An antibody Fv against a bacterial glyoxalase family protein

The binder covers a patch made of a short helix, the loops around it and a few strand residues, mixing exposed charges with aromatic and aliphatic side chains. The target belongs to the glyoxalase/bleomycin resistance/extradiol dioxygenase family. All structures and outcomes here are model predictions, and none comes from an experiment.

Target sequence: MATRVFINLPVKDLERSMAFFNGLGYSFNPQFTDDRAACMVVNEHIYVMMLVESYFKTFTRKEISNAHQATEVLLALDAASREEVQQTITKATELGGSIYAEPQDHGWMYQHSFADPDGHQWEIVYMDPTNIPNS

Starting Fv: VH: EVHLVESGGGLVQPGRSLRLSCAASGFFFEQSIMHWVRQAPGKGLEWVSDILTDDDDVGYADSVKGRFTVSRDNAKNSLYLQMNSLRGEDTAIYYCAKESKNPAFPYIYMMSVWGQGTTVTVSS VL: DIQMTQSPILLSASVGDRVTITCRASQSIYTRLNWYQQRTNGSPRLLIYAASNLYSGVPSRFSGSGSGTDFTLTINSLQPDDEADYYCQQYLTPHKWTFGAGTRLEIK

Predicted starting complex, target first:
């Protein structure tokens, strides 16, 4: 059973991407970060590797998608509160990201989204634990 | 089976040029990251150059920068090293090497497969 | 540039011995260090990657350790075929790799 996920994303400008996600409060592990690849640590189980396109191409025979024009995947991360969701989206647009969808509010769940500078789509979700059905 | 075979070495006079080739087989060459490493007589290994999937993502050791050009022809599964303005200190066995990679650990780099080498002698 | 200092330059030992070769980097390279073997008239062969990981097909008598600036290659129960030159190589930054000067291991 897997205990970790490693997500590889292609980026056109590694320093730009690192600055964007640093500004959102994410940290990079310097031991696993260099001019080809940056290791963003979301937590002890979730890692996002940002790879310059020339290096990303070495892992696939397919073309790198244009995330500005086509949806490739939606990456969802949780947040501790509705306020954290809103603050994250506001900060993302200040740092050069964009909004691609309306927020969703279902009472027990609040979600908003941003696209990063390479167009990768991120969804930030708060789920109220007091309103989630018992398992 | 992965194989790398260098060729194009020889005896040349200082100031002249030479072009080395490395023929690759047994893997998807167009996805590979390739290296040149040299070894002067009686000396250790010296990294010379690398090239990723296209000719714009390359590196050179300071000792060869401006004189050597690495390139690749993916249709021919071939790696090249154009050596201009050759000097006596360029005398060496030149190896090509293939870098291994793992998408789960893309920050680990290693030269896992090496050719047999081709000898370049720069002498009057 | 990052300088790699290997010691000893020359090592003489007997079959069955345990030997160690050290490599020191001029600055921290984390665990970004590889070890290679080169037998006489042979091509280099990867032994250890990322300081401590045994490459596929390499005998388990080889091991690596260290991080930061100080690294060790250990050969347990030395075999005749282990007579070779050994090189460490740093890869802290792409496009700027360097090797140590090498250690020659001779079998008595």

H: and L: mark the binder's heavy and light chains, and residues without a prefix belong to the target. Numbering is sequential along each chain, not by an antibody scheme.

At the start, H:Ile33, H:Leu52, H:Thr53 and H:Asp57 line the helix around Ser54, Tyr55 and Thr58. CDR-H3 reaches the hydrophobic residues Phe32, Met49, Leu51 and Phe59. The light chain meets the loop from Pro30 to Arg36, while CDR-H1 meets Arg61. Each variant is built on the running best and compared with it.

According to the prediction, H:p.Thr53Glu, H:p.Pro103Gln and L:p.Thr93Tyr make the binder far worse at holding the target. H:Glu53 forms a salt bridge with Lys57 but gives up the threonine's hydrogen bond to the Ser54 backbone and its contact with Thr58. H:Gln103 keeps the proline's contacts with Asn8 and Phe59, L:Tyr93 only grazes the target, and H:Pro106 loses Phe59. An exposed charge pair may be poor compensation for a close fit.

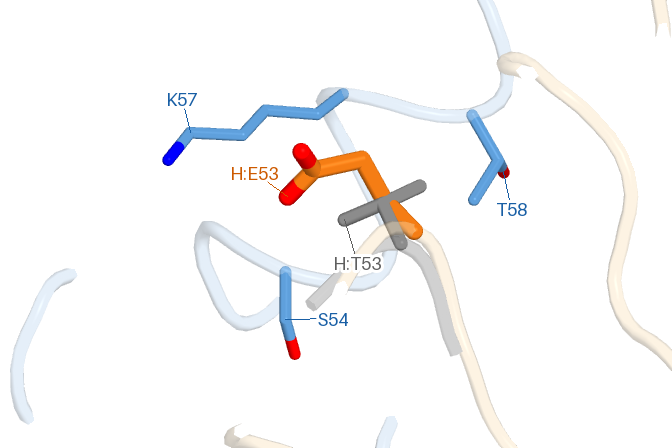
H:p.Thr53Glu beside Ser54, Lys57 and Thr58, with the old side chain gray, the new one orange and the target's residues blue. Only one of the repeated predictions is pictured each time, with dashes for its possible hydrogen bonds; the description keeps to bonds found in a majority of the models.

The sequence containing H:p.Phe28Lys, H:p.Thr53Arg and H:p.Tyr109Pro is predicted to bind far more loosely. The model cannot place it reliably, so its contacts are unknown. Plausibly, the new positive charges are unwelcome near Arg61 and Lys57, and proline cannot replace a tyrosine that spans Asp34, Arg36 and Tyr55.

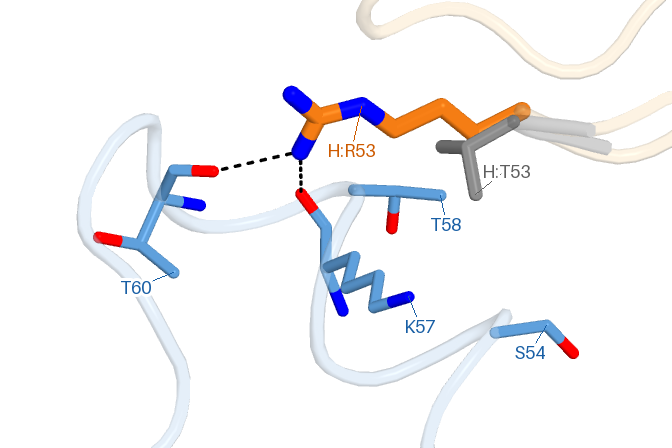
H:p.Thr53Arg with Ser54, Lys57, Thr58 and Thr60.

The computed effect of H:p.Gln31Asn and H:p.Lys101Gln on binding is an improvement, and this becomes the running best. The shorter H:Asn31 hydrogen-bonds to the backbone of Lys57 and Thr60, where glutamine used Thr58 and Thr60. H:Gln101 stays against Thr58 and Phe59 without the lysine's bond to the Thr58 backbone. Removing a positive charge near a stretch carrying Lys57 and Arg61 may help, but neither change is tested alone.

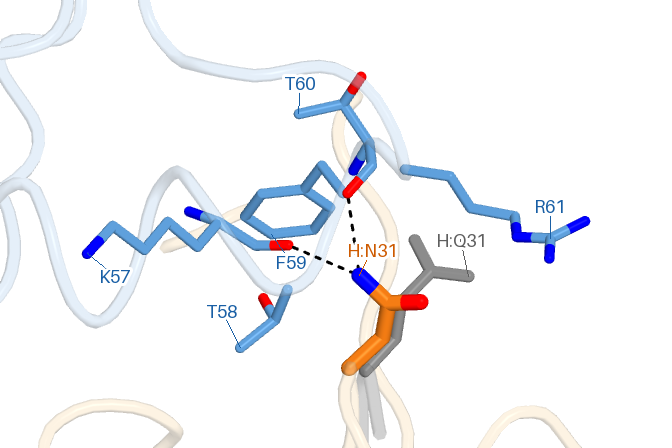
H:p.Gln31Asn with the target stretch from Lys57 to Arg61.

The model expects H:p.Asp50Gly, H:p.Asn102Ser and L:p.Arg32Thr to weaken the hold greatly. H:Gly50 has no side chain to pair with Arg36. L:Thr32 only brushes Gln31, whereas arginine bonded to its backbone and formed a salt bridge with Asp34. H:Ser102 is as marginal as the asparagine was, so lost charge pairing on this loop is the likely cause.

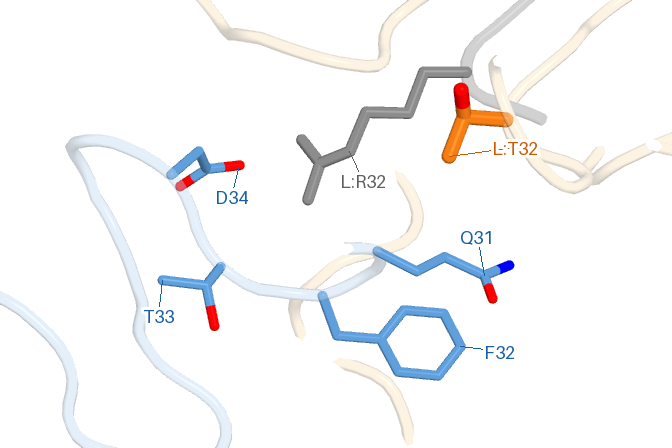
L:p.Arg32Thr beside Gln31, Phe32, Thr33 and Asp34.

With H:p.Asp57Ser and H:p.Tyr109Asn, the Fv is predicted to bind much more loosely. H:Ser57 loses the aspartate's hydrogen bond to Ser54, and H:Asp54 also loses touch with that residue. H:Asn109 hydrogen-bonds to Arg36 and Tyr55, but the bond to Asp34 and the ring's broad contact are gone. A small amide seemingly cannot fill the space between loop and helix.

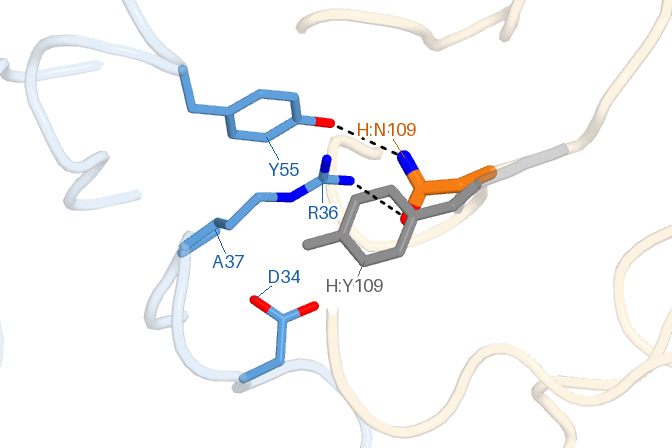
H:p.Tyr109Asn with Asp34, Arg36, Ala37 and Tyr55.

The modelled effect of H:p.Ile33Met and H:p.Pro106Val is a large reduction in binding. H:Met33 abandons Tyr55 and Thr58. H:Val106 retains Met49, Leu51, Phe59 and a backbone hydrogen bond to Tyr55, but no longer nestles against that tyrosine. Arg36 gains partners while CDR-H2 lets go of Ser54, suggesting that the binder slips off the helix.

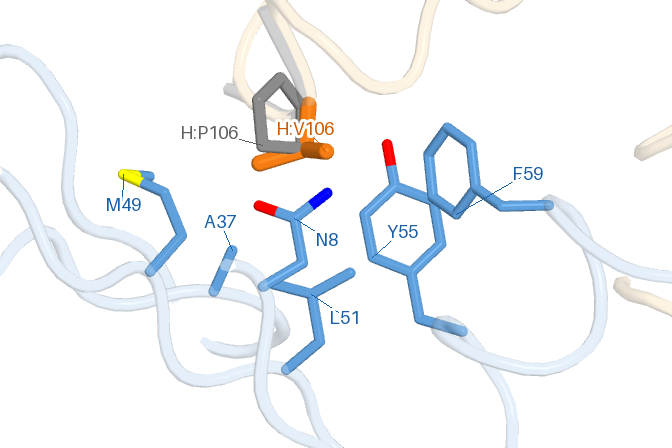
H:p.Pro106Val among Met49, Leu51, Tyr55 and Phe59.

By the prediction, H:p.Phe28Leu, L:p.Arg32Ser and L:p.Pro94Gly leave the binder worse at holding the target. H:Leu28 still lies against Arg61, but L:Ser32 loses the arginine's links to Gln31 and Asp34. L:Gly94 trades the proline's contact along Asp34 to Arg36 for a backbone hydrogen bond to Arg36, and H:Pro103 loses its bond to Asn8. Removing L:Arg32 again accompanies a decline, though never in isolation.

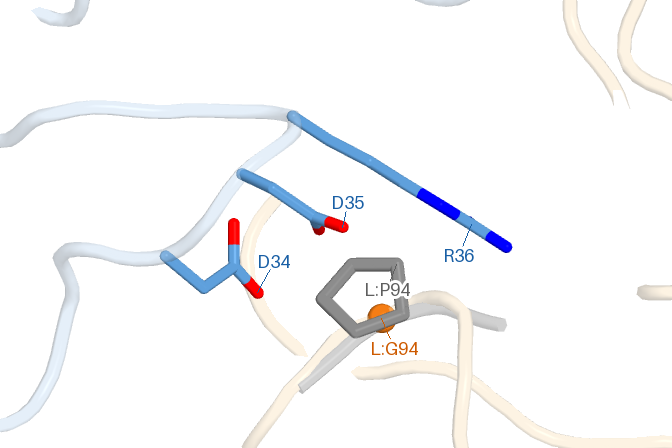
L:p.Pro94Gly beside Asp34, Asp35 and Arg36.

The sequence carrying H:p.Glu99Asp, H:p.Asn102Ser and L:p.Thr93Ser is expected to bind far less tightly. Both serines remain peripheral, like the residues they replace. H:Asp99 keeps the charge but, one methylene shorter, loses the salt bridge to Arg36, and H:Tyr109 shifts its hydrogen bond from Asp34 to Arg36. Reach appears to matter as well as charge.

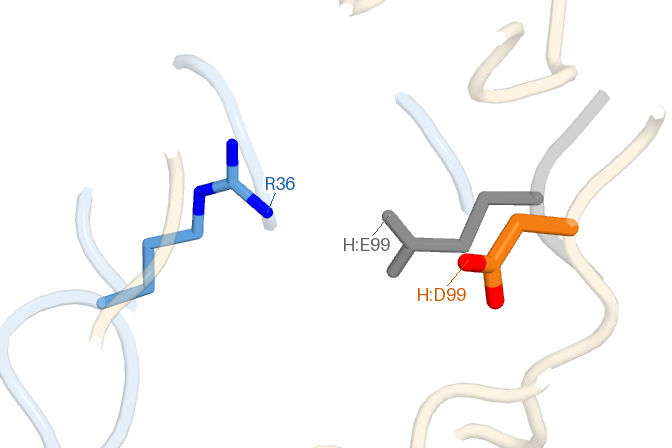
H:p.Glu99Asp with Arg36.

Judged against the running best, H:p.Phe28Asn, H:p.Asp54Pro and H:p.Tyr109Phe sharply reduce predicted binding. No trustworthy complex emerges, so any explanation is tentative. Phenylalanine lacks the hydroxyl suited to bonding Asp34, asparagine offers Arg61 no ring to rest on, and proline might distort CDR-H2 beside Ser54.

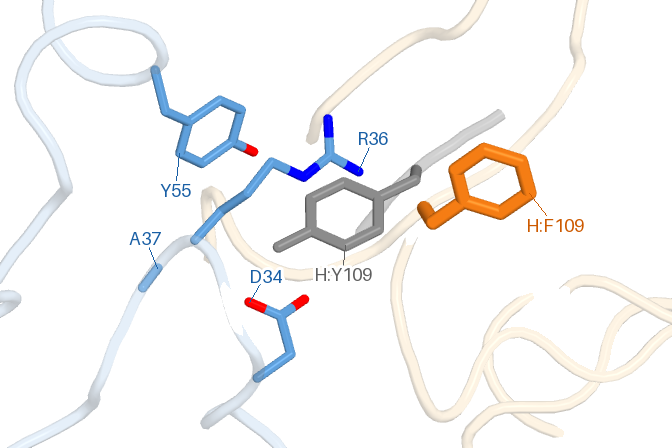
H:p.Tyr109Phe with Asp34, Arg36, Ala37 and Tyr55.

According to the model, H:p.Asp56Ser, H:p.Ser100Thr and L:p.His95Arg make the binder better at holding the target, and they join the running best. None of the old residues makes a lasting contact, nor do H:Ser56 and H:Thr100. L:Arg95 sits near the like-charged Arg36, and H:Asn31 and H:Thr53 lose their bonds to the backbones of Lys57 and Ser54. The contacts do not explain the gain.

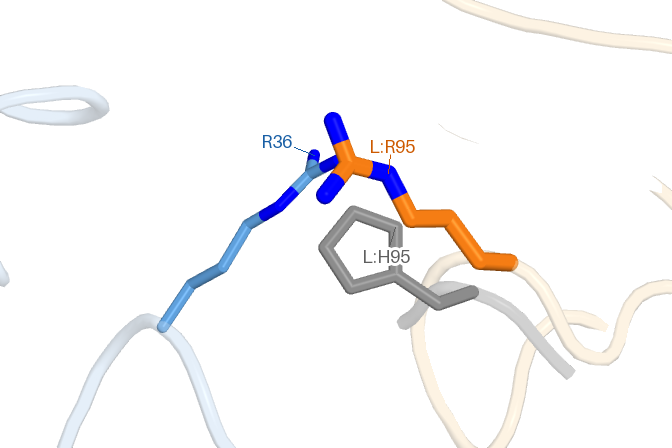
L:p.His95Arg with Arg36.

The sequence containing H:p.Phe105Glu, H:p.Met110Leu and L:p.Lys96Ser is predicted to bind about as tightly as the running best, which stays. These positions do not engage the target before or after, which may be why even replacing an aromatic ring with an acid is tolerated.

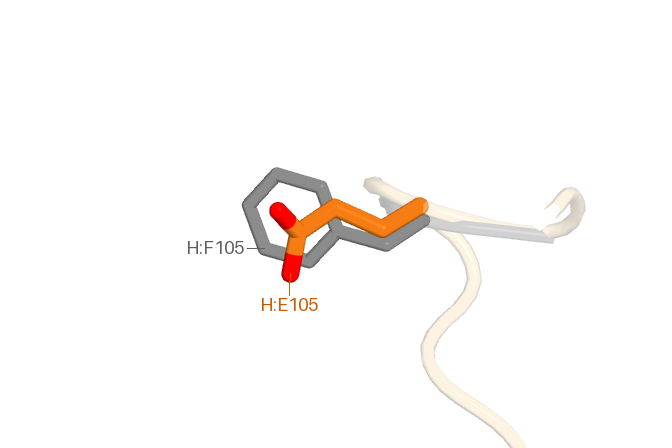
H:p.Phe105Glu, with no target residue close enough to draw.

The expected effect of H:p.Met110Leu, L:p.Lys96Ser and L:p.Trp97Tyr on binding is roughly neutral, and they are not kept. The first two again stay clear of the target. L:Tyr97 skims Arg36, which the tryptophan did not engage, while H:Tyr109 loses its contact with that arginine.

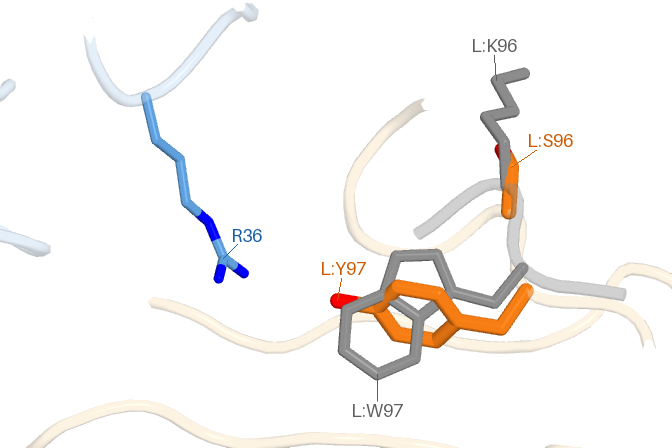
L:p.Trp97Tyr and L:p.Lys96Ser with Arg36.

In the prediction, H:p.Asp55Pro and L:p.Lys96Ser weaken the binder's hold. Neither position contacts the target steadily in either form. Elsewhere, H:Asn31 and H:Thr53 regain their backbone bonds, but H:Glu30 loses its salt bridge with Arg61, and H:Asn31 and H:Gln101 lose interactions with Thr58. These mixed shifts give no clear cause.

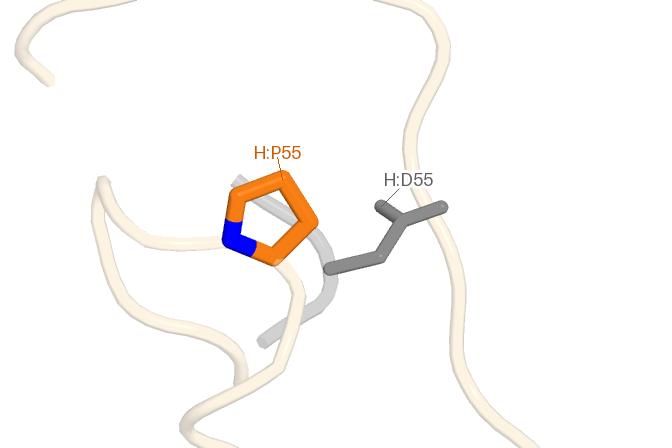
H:p.Asp55Pro, with no target residue close enough to draw.

The sequence with H:p.Asp55Pro, H:p.Asn102Val and H:p.Phe105Glu is computed to bind more tightly and becomes the running best. H:Pro55 and H:Glu105 stay off the target, and H:Val102 just brushes Phe59, as asparagine did. H:Thr53 regains its Ser54 bond, H:Glu99 pairs with Arg36 and H:Gln101 reaches Tyr55, although the previous variant's losses at Arg61 and Thr58 recur. The benefit may come through loop shape. Only the valine is new to these variants, but without a test on its own it cannot take the credit.

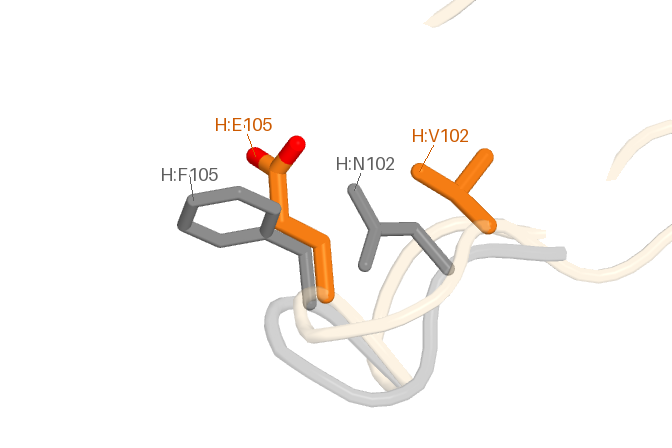
H:p.Asn102Val and H:p.Phe105Glu, with no target residue close enough to draw.

The predicted effect of H:p.Pro106Leu, L:p.Tyr30Gln and L:p.Pro94Arg is a reduction in binding. H:Leu106 loses the proline's whole seat among Met49, Leu51, Tyr55 and Phe59. L:Gln30 gives up the tyrosine's fit against Pro30 and Gln31, and L:Arg94 moves from Asp34 and Arg36 to Asp35. New backbone bonds from H:Asn31 and H:Tyr107 apparently cannot make up for the lost packing.

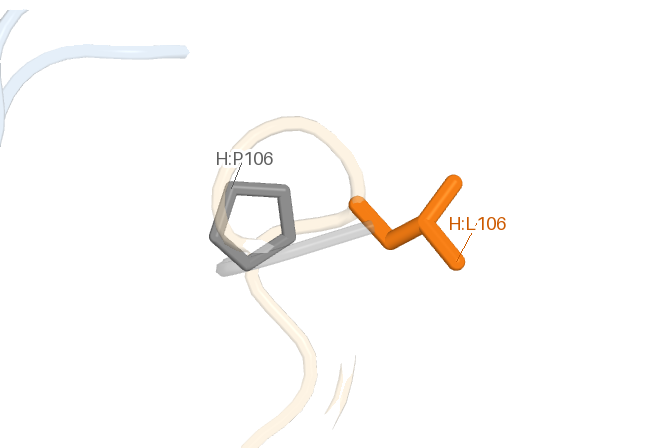
H:p.Pro106Leu, with the old binder laid onto the new pose and no target residue close enough to draw.

According to the prediction, H:p.Asp57Asn, H:p.Gln101Trp and L:p.Thr93Asn make the binder much worse at holding the target. H:Asn57 still hydrogen-bonds to Ser54 but fits against it less closely, and L:Asn93 remains marginal. H:Trp101 keeps Phe59 and bonds to the Thr58 backbone, yet loses the glutamine's packing against Tyr55 and Thr58. H:Asp50 also loses its salt bridge with Arg36, and H:Thr53 parts from Thr58. The bulky indole may be disturbing the fit along the helix.

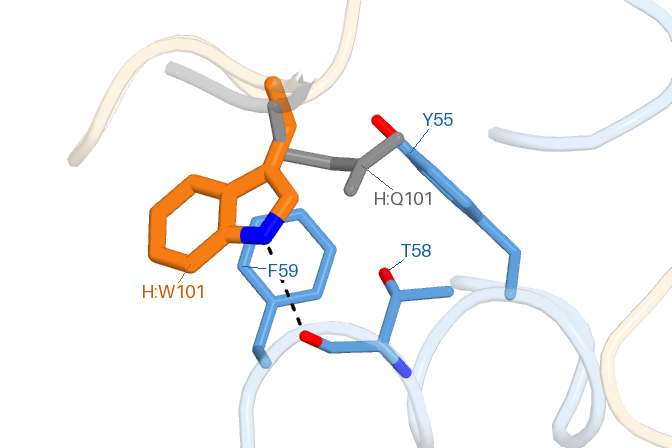
H:p.Gln101Trp with Tyr55, Thr58 and Phe59.

The overall best carries H:p.Gln31Asn, H:p.Asp55Pro, H:p.Asp56Ser, H:p.Ser100Thr, H:p.Lys101Gln, H:p.Asn102Val, H:p.Phe105Glu and L:p.His95Arg. It is predicted to bind far better than the starting Fv, with a confidently modelled interface.

Final Fv: VH: EVHLVESGGGLVQPGRSLRLSCAASGFFFENSIMHWVRQAPGKGLEWVSDILTDPSDVGYADSVKGRFTVSRDNAKNSLYLQMNSLRGEDTAIYYCAKETQVPAEPYIYMMSVWGQGTTVTVSS VL: DIQMTQSPILLSASVGDRVTITCRASQSIYTRLNWYQQRTNGSPRLLIYAASNLYSGVPSRFSGSGSGTDFTLTINSLQPDDEADYYCQQYLTPRKWTFGAGTRLEIK

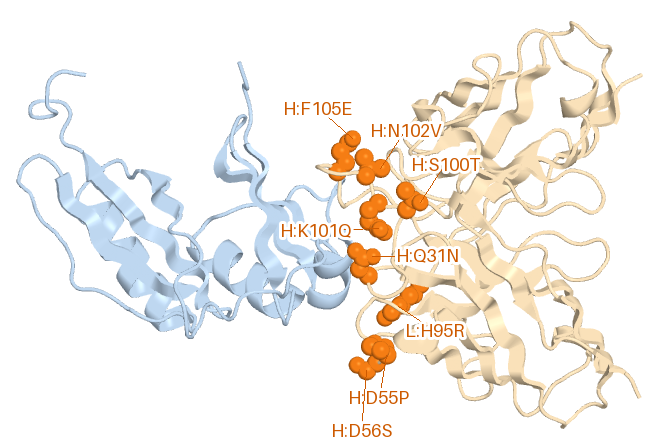
The final complex, with the target pale blue, the binder pale orange and side chains that differ from the start as orange spheres.

Bearing in mind that every variant combines changes, the predictions favor preserving the core and adjusting its edges. On the charged loop, they favor H:Asp50 and the longer acid H:Glu99 for Arg36, L:Arg32 for Asp34, and H:Tyr109 to span loop and helix. The rings of L:Tyr30, L:Pro94 and H:Tyr107 cover the rest of that loop, and H:Phe28 rests against Arg61. The hydrophobic patch prefers compact H:Pro106, while the helix suits H:Ile33, H:Leu52, small polar H:Thr53, H:Asp57 at Ser54 and neutral H:Gln101.

The predictions disfavor variants that shorten the charged anchors, put long charged side chains at H:53, add bulk at H:101 or H:106, or replace H:Tyr109. They also give no support to trading close packing for an extra hydrogen bond or salt bridge.